# A nanobody against a Phytoplasma cold shock domain-containing protein

A valine ends the target chain, offering both a greasy side chain and exposed backbone atoms. The target is a cold shock domain-containing protein from Phytoplasma, possibly one domain of it, and the binder is a nanobody. Every structure here, like every gain or loss, is computed rather than measured.

Target sequence: MEKQTKVKWQGTTKWFNTQKSFGFIKGATPIGEIPTSEIAEQFGVDASEIDQLVDKRVKEEDDLFCHANNIIQGNTKPLPGHYQNSRYKKLEENDKVEFFIKLVNGREQACFIVLV

Starting nanobody: QVQLVESGGGLVQAGGSLRLSCAASGYIISIYIMGWFRQAPGKEREGVAAMRRVSGTTLYADSVKGRFTISRDKGKNTVYLQMDSLKPEDTATYYCAASSRAGWKEGNLQWGQGTQVTVSS

Co-folded model of the target and the binder:
């Protein structure tokens, strides 16, 4: 029986608008494949969410859309604060991130985004 | 799944130094943070030092700042804890830990087996 894997990507934040809760990642580059069972365990998600993940870009040169809702671990400010709450997650320009890519209604989005 | 192997513990006199190592293997690209916890007899396990895998950003417990230094091998999945100016209160079992989830929370970590550090007066 064949085991599935999904490609994990790395990139850098081009810009992110905290007020509007979205931005773009540049330079998305594959870094390896992760077994789907590991992804499910790491992120607490089921097979239907993992099945949406893609292993190839539609256009490799395009910036990659990212929404705050898809950030698992965003920026850590020097002060203690409230941004550990998932509803206030954000990225900053030039942050290094790792993520997966999903296809929703024909549109690529970064998901499972972790600041690294 | 990752495996963590610690080494470098032992007995040392107060004021001395030790260097701990932790090598990670397995699906290491899933690791976002590596670091160290310690637990002395009769006490709760406490965080000592942590490092983000890619950026190298570090975090230290106040009790070890200026005495302990976390570092890593360039291009490898090994982290080190250099412990200088050791005190008897640093005596503990030291655990390597790795996080593949958000944050540095004890309940979400993968653990090494631990290595004993004993500091005599």
């Amino acid at each position: 029986m064949e085991k599935q894997t999904k490609v994990k990507w790395q990139g850098t934040t081009k810009w992110f608008n905290t007020q509007k809760s979205f931005g773009f990642i540049k330079g998305a580059t594959p870094i390896g494949e992760i077994p789907t069972s590991e992804i499910a365990e790491q992120f607490g998600v089921d097979a239907s969410e993992i099945d949406q993940l893609v292993d190839k870009r539609v256009k490799e040169e395009d910036d990659l859309f990212c929404h705050a809702n898809n950030i698992i671990q965003g920026n850590t400010k020097p002060l203690p604060g409230h941004y550990q709450n998932s509803r206030y997650k954000k990225l900053e320009e030039n942050d290094k991130v790792e993520f997966f890519i999903k296809l929703v209604n024909g549109r690529e989005q970064a998901c499972f985004i972790v600041l690294v | 799944q990752v495996q963590l192997v610690e080494s470098g513990g032992g007995l040392v006199q107060a004021g001395g130094s030790l260097r701990l190592s932790c090598a990670a293997s397995g699906y290491i690209i899933s690791i976002y943070i590596m670091g160290w916890f310690r637990q002395a007899p009769g006490k709760e396990r406490e965080g000592v030092a942590a490092m983000r895998r890619v950026s190298g950003t570090t975090l230290y417990a106040d009790s070890v700042k200026g005495r302990f230094t976390i570092s890593r091998d360039k291009g490898k999945n090994t982290v080190y804890l250099q412990m200088d100016s050791l005190k008897p209160e640093d005596t503990a079992t030291y655990y390597c830990a790795a996080s593949s989830r958000a944050g540095w929370k004890e309940g979400n970590l993968q653990w090494g087996q631990g290595t004993q550090v004993t500091v005599s007066s």

Numbering runs sequentially along each chain, without an antibody scheme. Each step makes replacements in the nanobody and is compared with the baseline, the best design so far.

## The three binding loops

Step 1. What does Y32N/S55N/R101W do? It alters one residue in each loop, CDR1 to CDR3. The starting design has no reliable pose, so the old residues have no known partners.

Prediction: Binding is predicted to weaken. The variant is also unplaced, leaving no contacts to explain the loss.

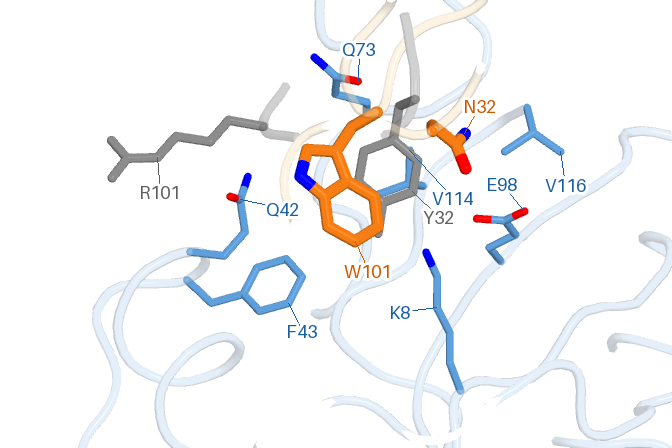
Y32N and R101W near target K8, Q42 and V114, with old side chains gray, new ones orange and target residues blue. In every panel, a dashed line is a polar contact in that particular model; a bond that most other predictions lack is treated as absent in the text.

Step 2. How does Y32N/V54I/R101Y fare, with a larger aliphatic residue in CDR2 and tyrosine for the CDR3 arginine?

Prediction: Predicted affinity falls, and the pose remains uncertain.

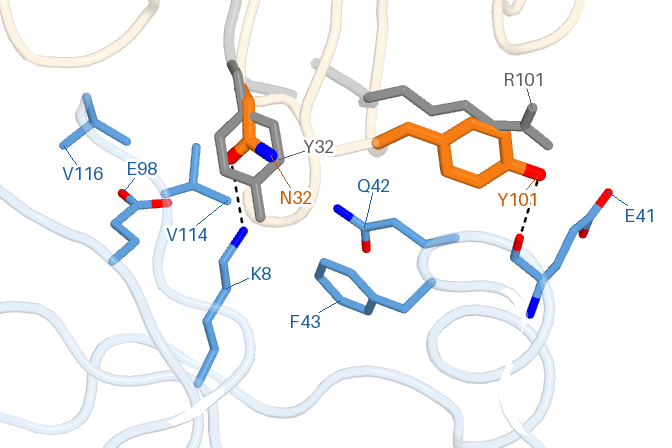
Y32N and R101Y with target K8, E41 and Q42.

Step 3. What follows from Y27N/Y32L/S100I, which removes two CDR1 rings and makes a CDR3 serine hydrophobic?

Prediction: This is a predicted loss, again without a dependable pose. All three variants so far remove binder Y32, though never alone.

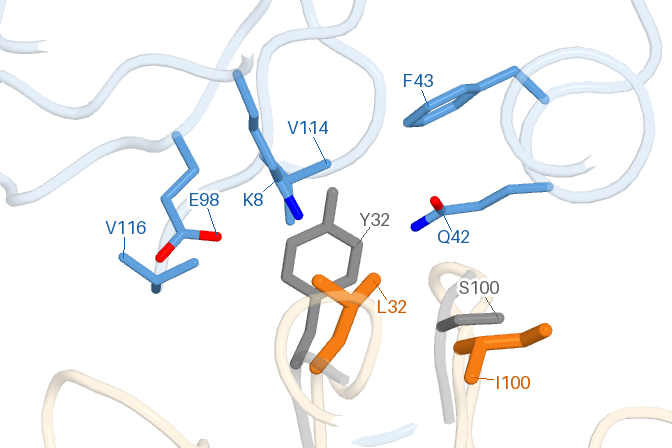
Y32L and S100I with target K8, Q42 and F43.

Step 4. What about R52K/V54T/R101D, which makes two modest CDR2 replacements and reverses a CDR3 charge?

Prediction: Predicted affinity drops, with no trustworthy contacts to say why. The starting design remains the baseline.

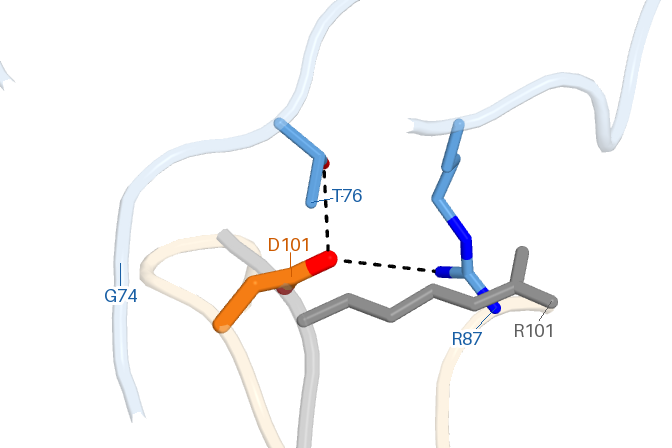
R101D with target G74, T76 and R87, the old binder laid onto the new pose.

Step 5. What happens with G103D alone, an aspartate for a CDR3 glycine with no known partner?

Prediction: A large predicted gain makes this the baseline. The nanobody now has a credible pose, yet its D103 makes no lasting target contact. Aspartate allows fewer backbone shapes than glycine and may steady the loop, but the contacts do not explain the gain.

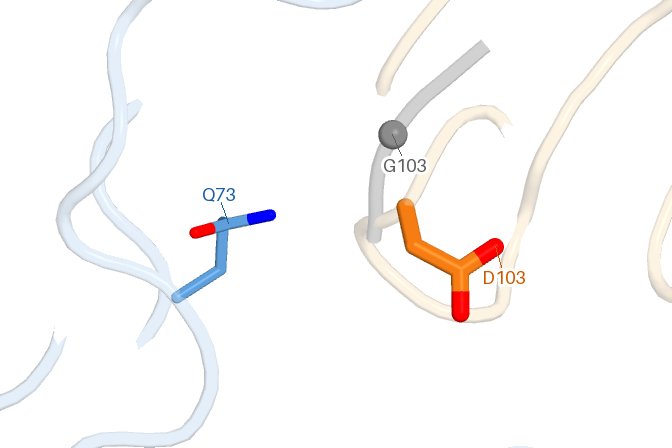
G103D beside target Q73.

## The target's final strand and its helix

Step 6. What is the effect of R52K? In CDR2, R52 hydrogen-bonds to the backbone of target L115.

Prediction: Predicted affinity falls sharply and the pose becomes unreliable. Lysine keeps the charge but has fewer hydrogen-bond donors, which may matter in this particular baseline.

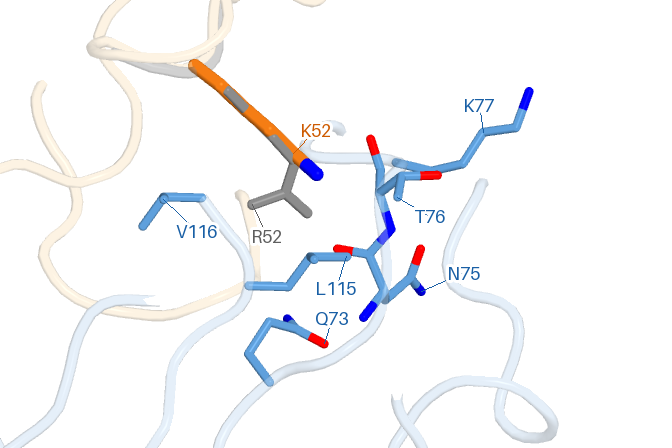
R52K with target N75, L115 and V116, the variant laid onto the earlier design's pose.

Step 7. How does Y27R/T57S/K105Y compare? In CDR1, Y27 rests against target P35 and E38, while T57 and K105 have no steady partners.

Prediction: The set is predicted to strengthen binding and becomes the baseline. R27 keeps both contacts, adds target I34 and forms a salt bridge with E38. Binder Y105 meets target N75, binder R52 reaches target V116, and S57 stays free. Arginine plausibly suits a spot with an acid beside hydrophobic residues, although no replacement is tested separately.

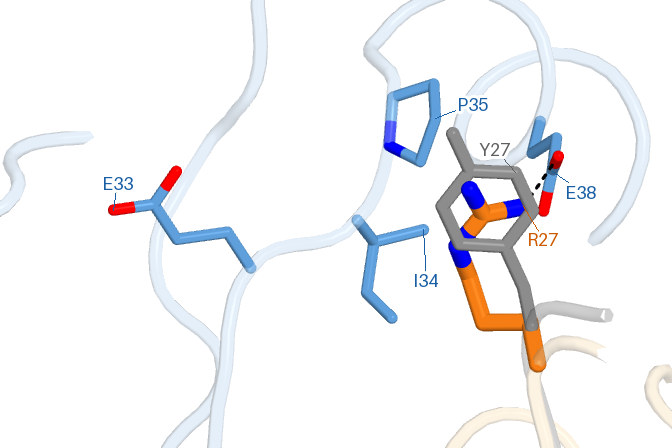
Y27R with target I34, P35 and E38.

Step 8. What does R27K/Y32I/R53Y bring? R27 holds the salt bridge to target E38, and R53 in CDR2 holds another to target E98. Y32 hydrogen-bonds to target K8 and lies against K8, V114 and V116.

Prediction: The predicted loss is large, and no reliable pose remains. Isoleucine cannot supply the hydrogen bond, nor tyrosine the salt bridge, so either may contribute.

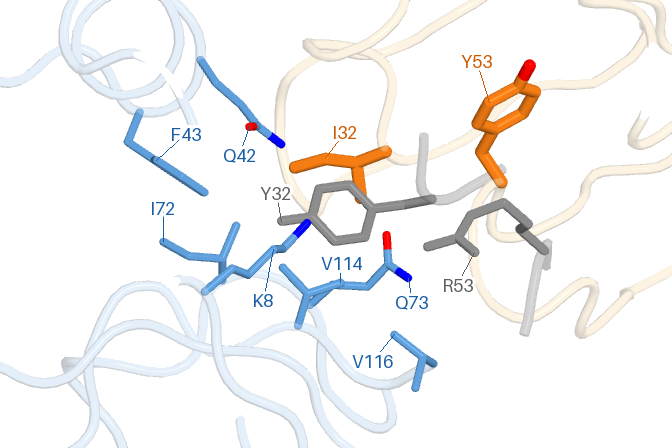
Y32I and R53Y with target K8, V114 and V116.

## The target's long loop and the central contacts

Step 9. What comes of L59T/S100H/W104T? L59 and W104 both lean on target T76, W104 shares a backbone hydrogen bond with target N75, and S100 touches target Q42.

Prediction: Binding is predicted to weaken greatly. T59 moves against target P78, L79 and H82, H100 bonds to Q42 through its backbone, and T104 only grazes N75. Binder S30 switches its hydrogen bond from target Q42 to E38, while R52 and R101 lose packing. The interface seems to shift, with new contacts failing to repay the old.

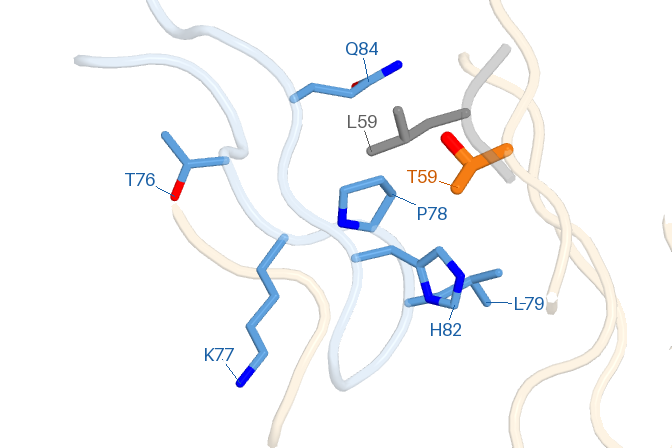
L59T with target T76, P78, L79 and H82.

Step 10. And R27K/S30D/L59Y? R27 pairs with target E38, S30 in CDR1 hydrogen-bonds to target Q42, and L59 contacts target T76.

Prediction: Predicted affinity drops steeply, and the model cannot settle on a pose. An aspartate near target E38 could be repelled, though the other replacements may share the blame.

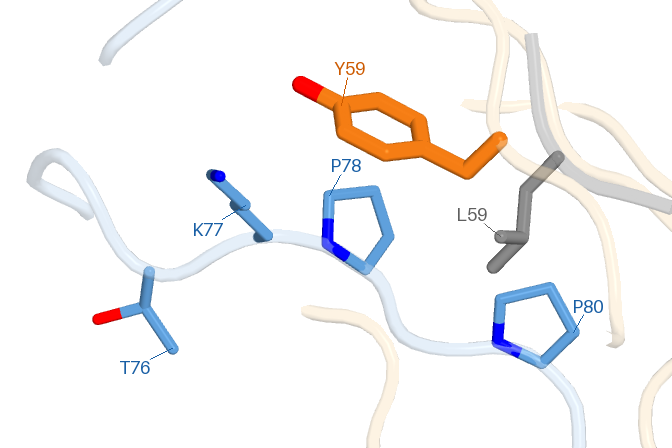
L59Y with target T76, K77 and P78.

Step 11. What does I29V/I33Q/A102P change? I29 nestles against target G32 and I34, with its backbone bonded to target K8. I33 has no steady partner, and A102 touches target V114.

Prediction: It gives a large predicted loss. V29 keeps the backbone bond but loses the packing, Q33 brushes target N75 and P78, and P102 adds target I72. Binder S30 again trades target Q42 for E38, while R27 and R52 lose some packing. The shorter valine may leave CDR1 poorly seated.

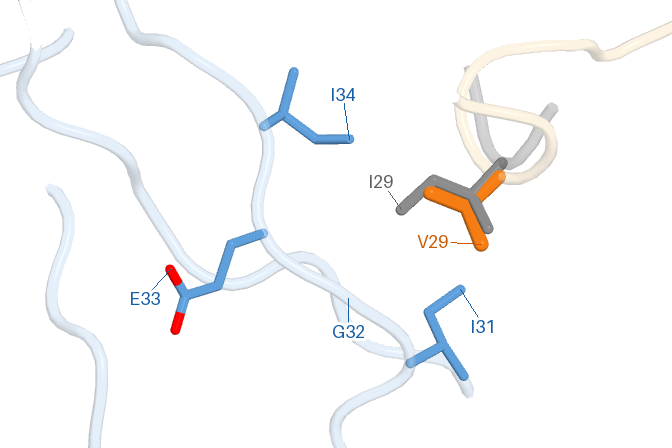
I29V with target I31, G32 and I34.

Step 12. How does R52K/E106A/G107E fare? R52 bonds to the backbone of target L115 and touches V116, while E106 and G107 in CDR3 have no lasting contacts.

Prediction: Predicted affinity rises, and all three replacements enter the baseline. K52 keeps the L115 bond without the V116 contact, and A106 and E107 remain unengaged. The contacts do not explain the gain. Since R52K alone brings a large predicted loss in step 6, its effect appears to depend on the surrounding sequence.

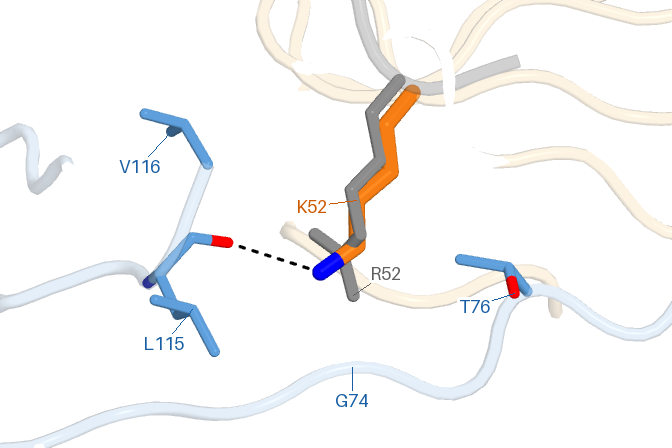
R52K with target T76, L115 and V116.

## The hydrogen bonds across the site

Step 13. What results from Y32F/S55G/L59Y? Y32 bonds to target K8, and S55 in CDR2 grips the backbone of target V116 with both backbone and side chain. L59 now lies on target K77 and P78.

Prediction: The result is a large predicted loss. F32 keeps its packing but loses the K8 bond, and G55 retains only the backbone bond. Y59 adds target L79, while the salt bridge from binder R53 to target E98 disappears. The two missing hydroxyls are a likely cause, suggesting that packing cannot stand in for them.

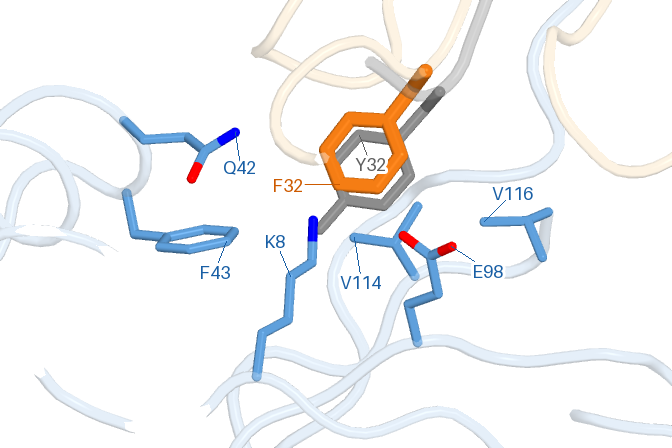
Y32F with target K8, V114 and V116.

Step 14. What about K52M/S100L/Y105S? K52 bonds to the backbone of target L115, S100 touches target Q42, and Y105 now rests on target Y83.

Prediction: Binding is predicted to weaken. M52 touches target V116 but cannot donate the L115 bond, L100 stays on Q42, and S105 swaps Y83 for a hydrogen bond to target N75. Despite extra contacts from binder Y32, R101 and W104, the lost bond and ring contact may cost more.

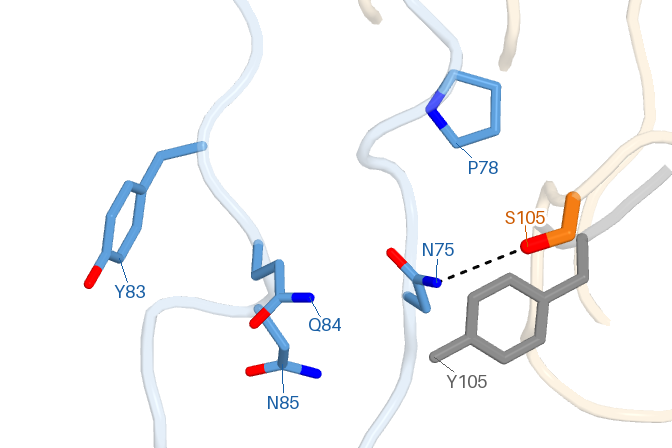
Y105S with target N75, P78 and Y83.

Step 15. What is the outcome of S55N/R101I/W104F? S55 holds the backbone of target V116. R101 forms a salt bridge and a hydrogen bond with target E41 and lies along Q42, while W104 only skims target N75 and P78.

Prediction: Predicted affinity falls a long way, leaving no dependable pose. Isoleucine cannot reproduce arginine's polar bonds to E41, which is one plausible reason.

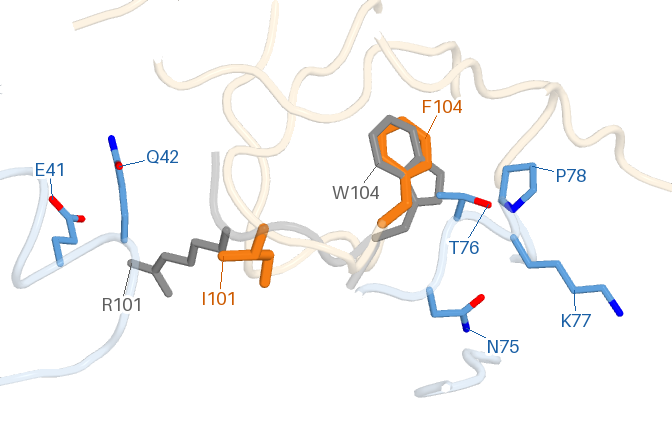
W104F and R101I with target E41, Q42 and N75, the variant laid onto the earlier design's pose.

Step 16. How does S30L/Y32L/S100N compare? Both serines contact target Q42, S30 through a hydrogen bond, and Y32 bonds to target K8 beside V114 and V116.

Prediction: A large predicted loss comes with an uncertain pose. Neither leucine side chain can hydrogen-bond, so CDR1 probably loses two anchors.

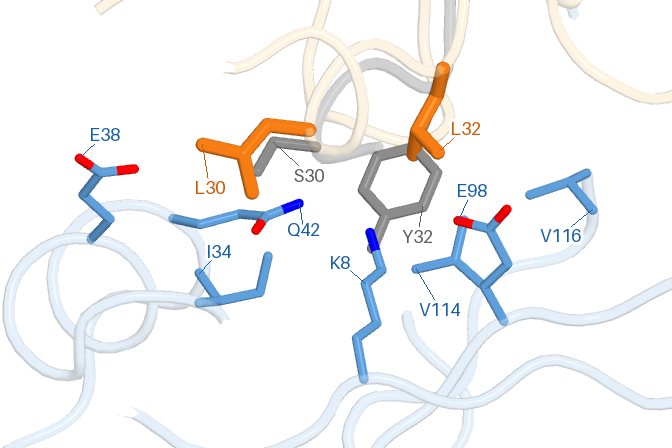
Y32L and S30L with target K8, E38 and Q42.

Step 17. What does S30E/I33W/S55G do? S30 bonds to target Q42, I33 just brushes target N75, and S55 bonds to the backbone of target V116.

Prediction: The set is predicted to weaken binding markedly, and the pose is unresolved. An acid near target E38, a bulky tryptophan and a missing hydroxyl could each contribute.

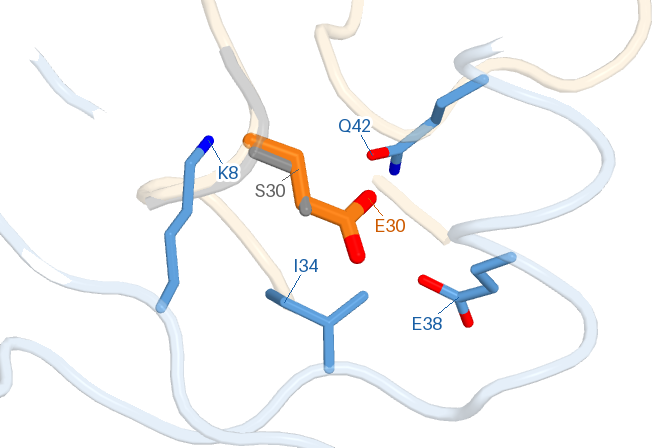
S30E with target E38 and Q42, the variant laid onto the earlier design's pose.

## The whole interface

The best design is the step 12 baseline, carrying Y27R/R52K/T57S/G103D/K105Y/E106A/G107E. It has a confidently modelled interface and a large predicted gain over the start.

Final nanobody: QVQLVESGGGLVQAGGSLRLSCAASGRIISIYIMGWFRQAPGKEREGVAAMKRVSGSTLYADSVKGRFTISRDKGKNTVYLQMDSLKPEDTATYYCAASSRADWYAENLQWGQGTQVTVSS

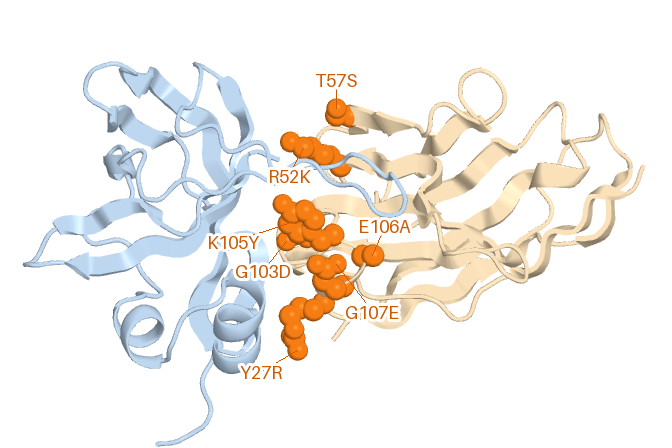
The final complex, with the target pale blue, the binder pale orange and side chains that differ from the start as orange spheres.

The predictions favor positive side chains facing the target's acids: binder R27 at E38, R101 at E41 and R53 at E98. Around the target's last residues they favor binder Y32, whose ring covers V114 and V116 while its hydroxyl reaches K8, along with a donor at binder position 52 for the L115 backbone and S55 for the V116 backbone. Small serines at binder positions 30 and 100 suit target Q42.

Packing comes from binder I29 on target G32 and I34, V54 on V116, L59 on K77 and P78, A102 on V114 and Y105 on Y83. Binder D103 is worth keeping despite its lack of steady contact, as the only predicted gain traced to one replacement.

The predictions disfavor removing those hydroxyls and charges, shortening binder I29, or putting an acid or leucine at binder position 30. These cautions come from combined replacements, so each is tentative, and R52K shows that even a conservative change can depend on the rest of the design.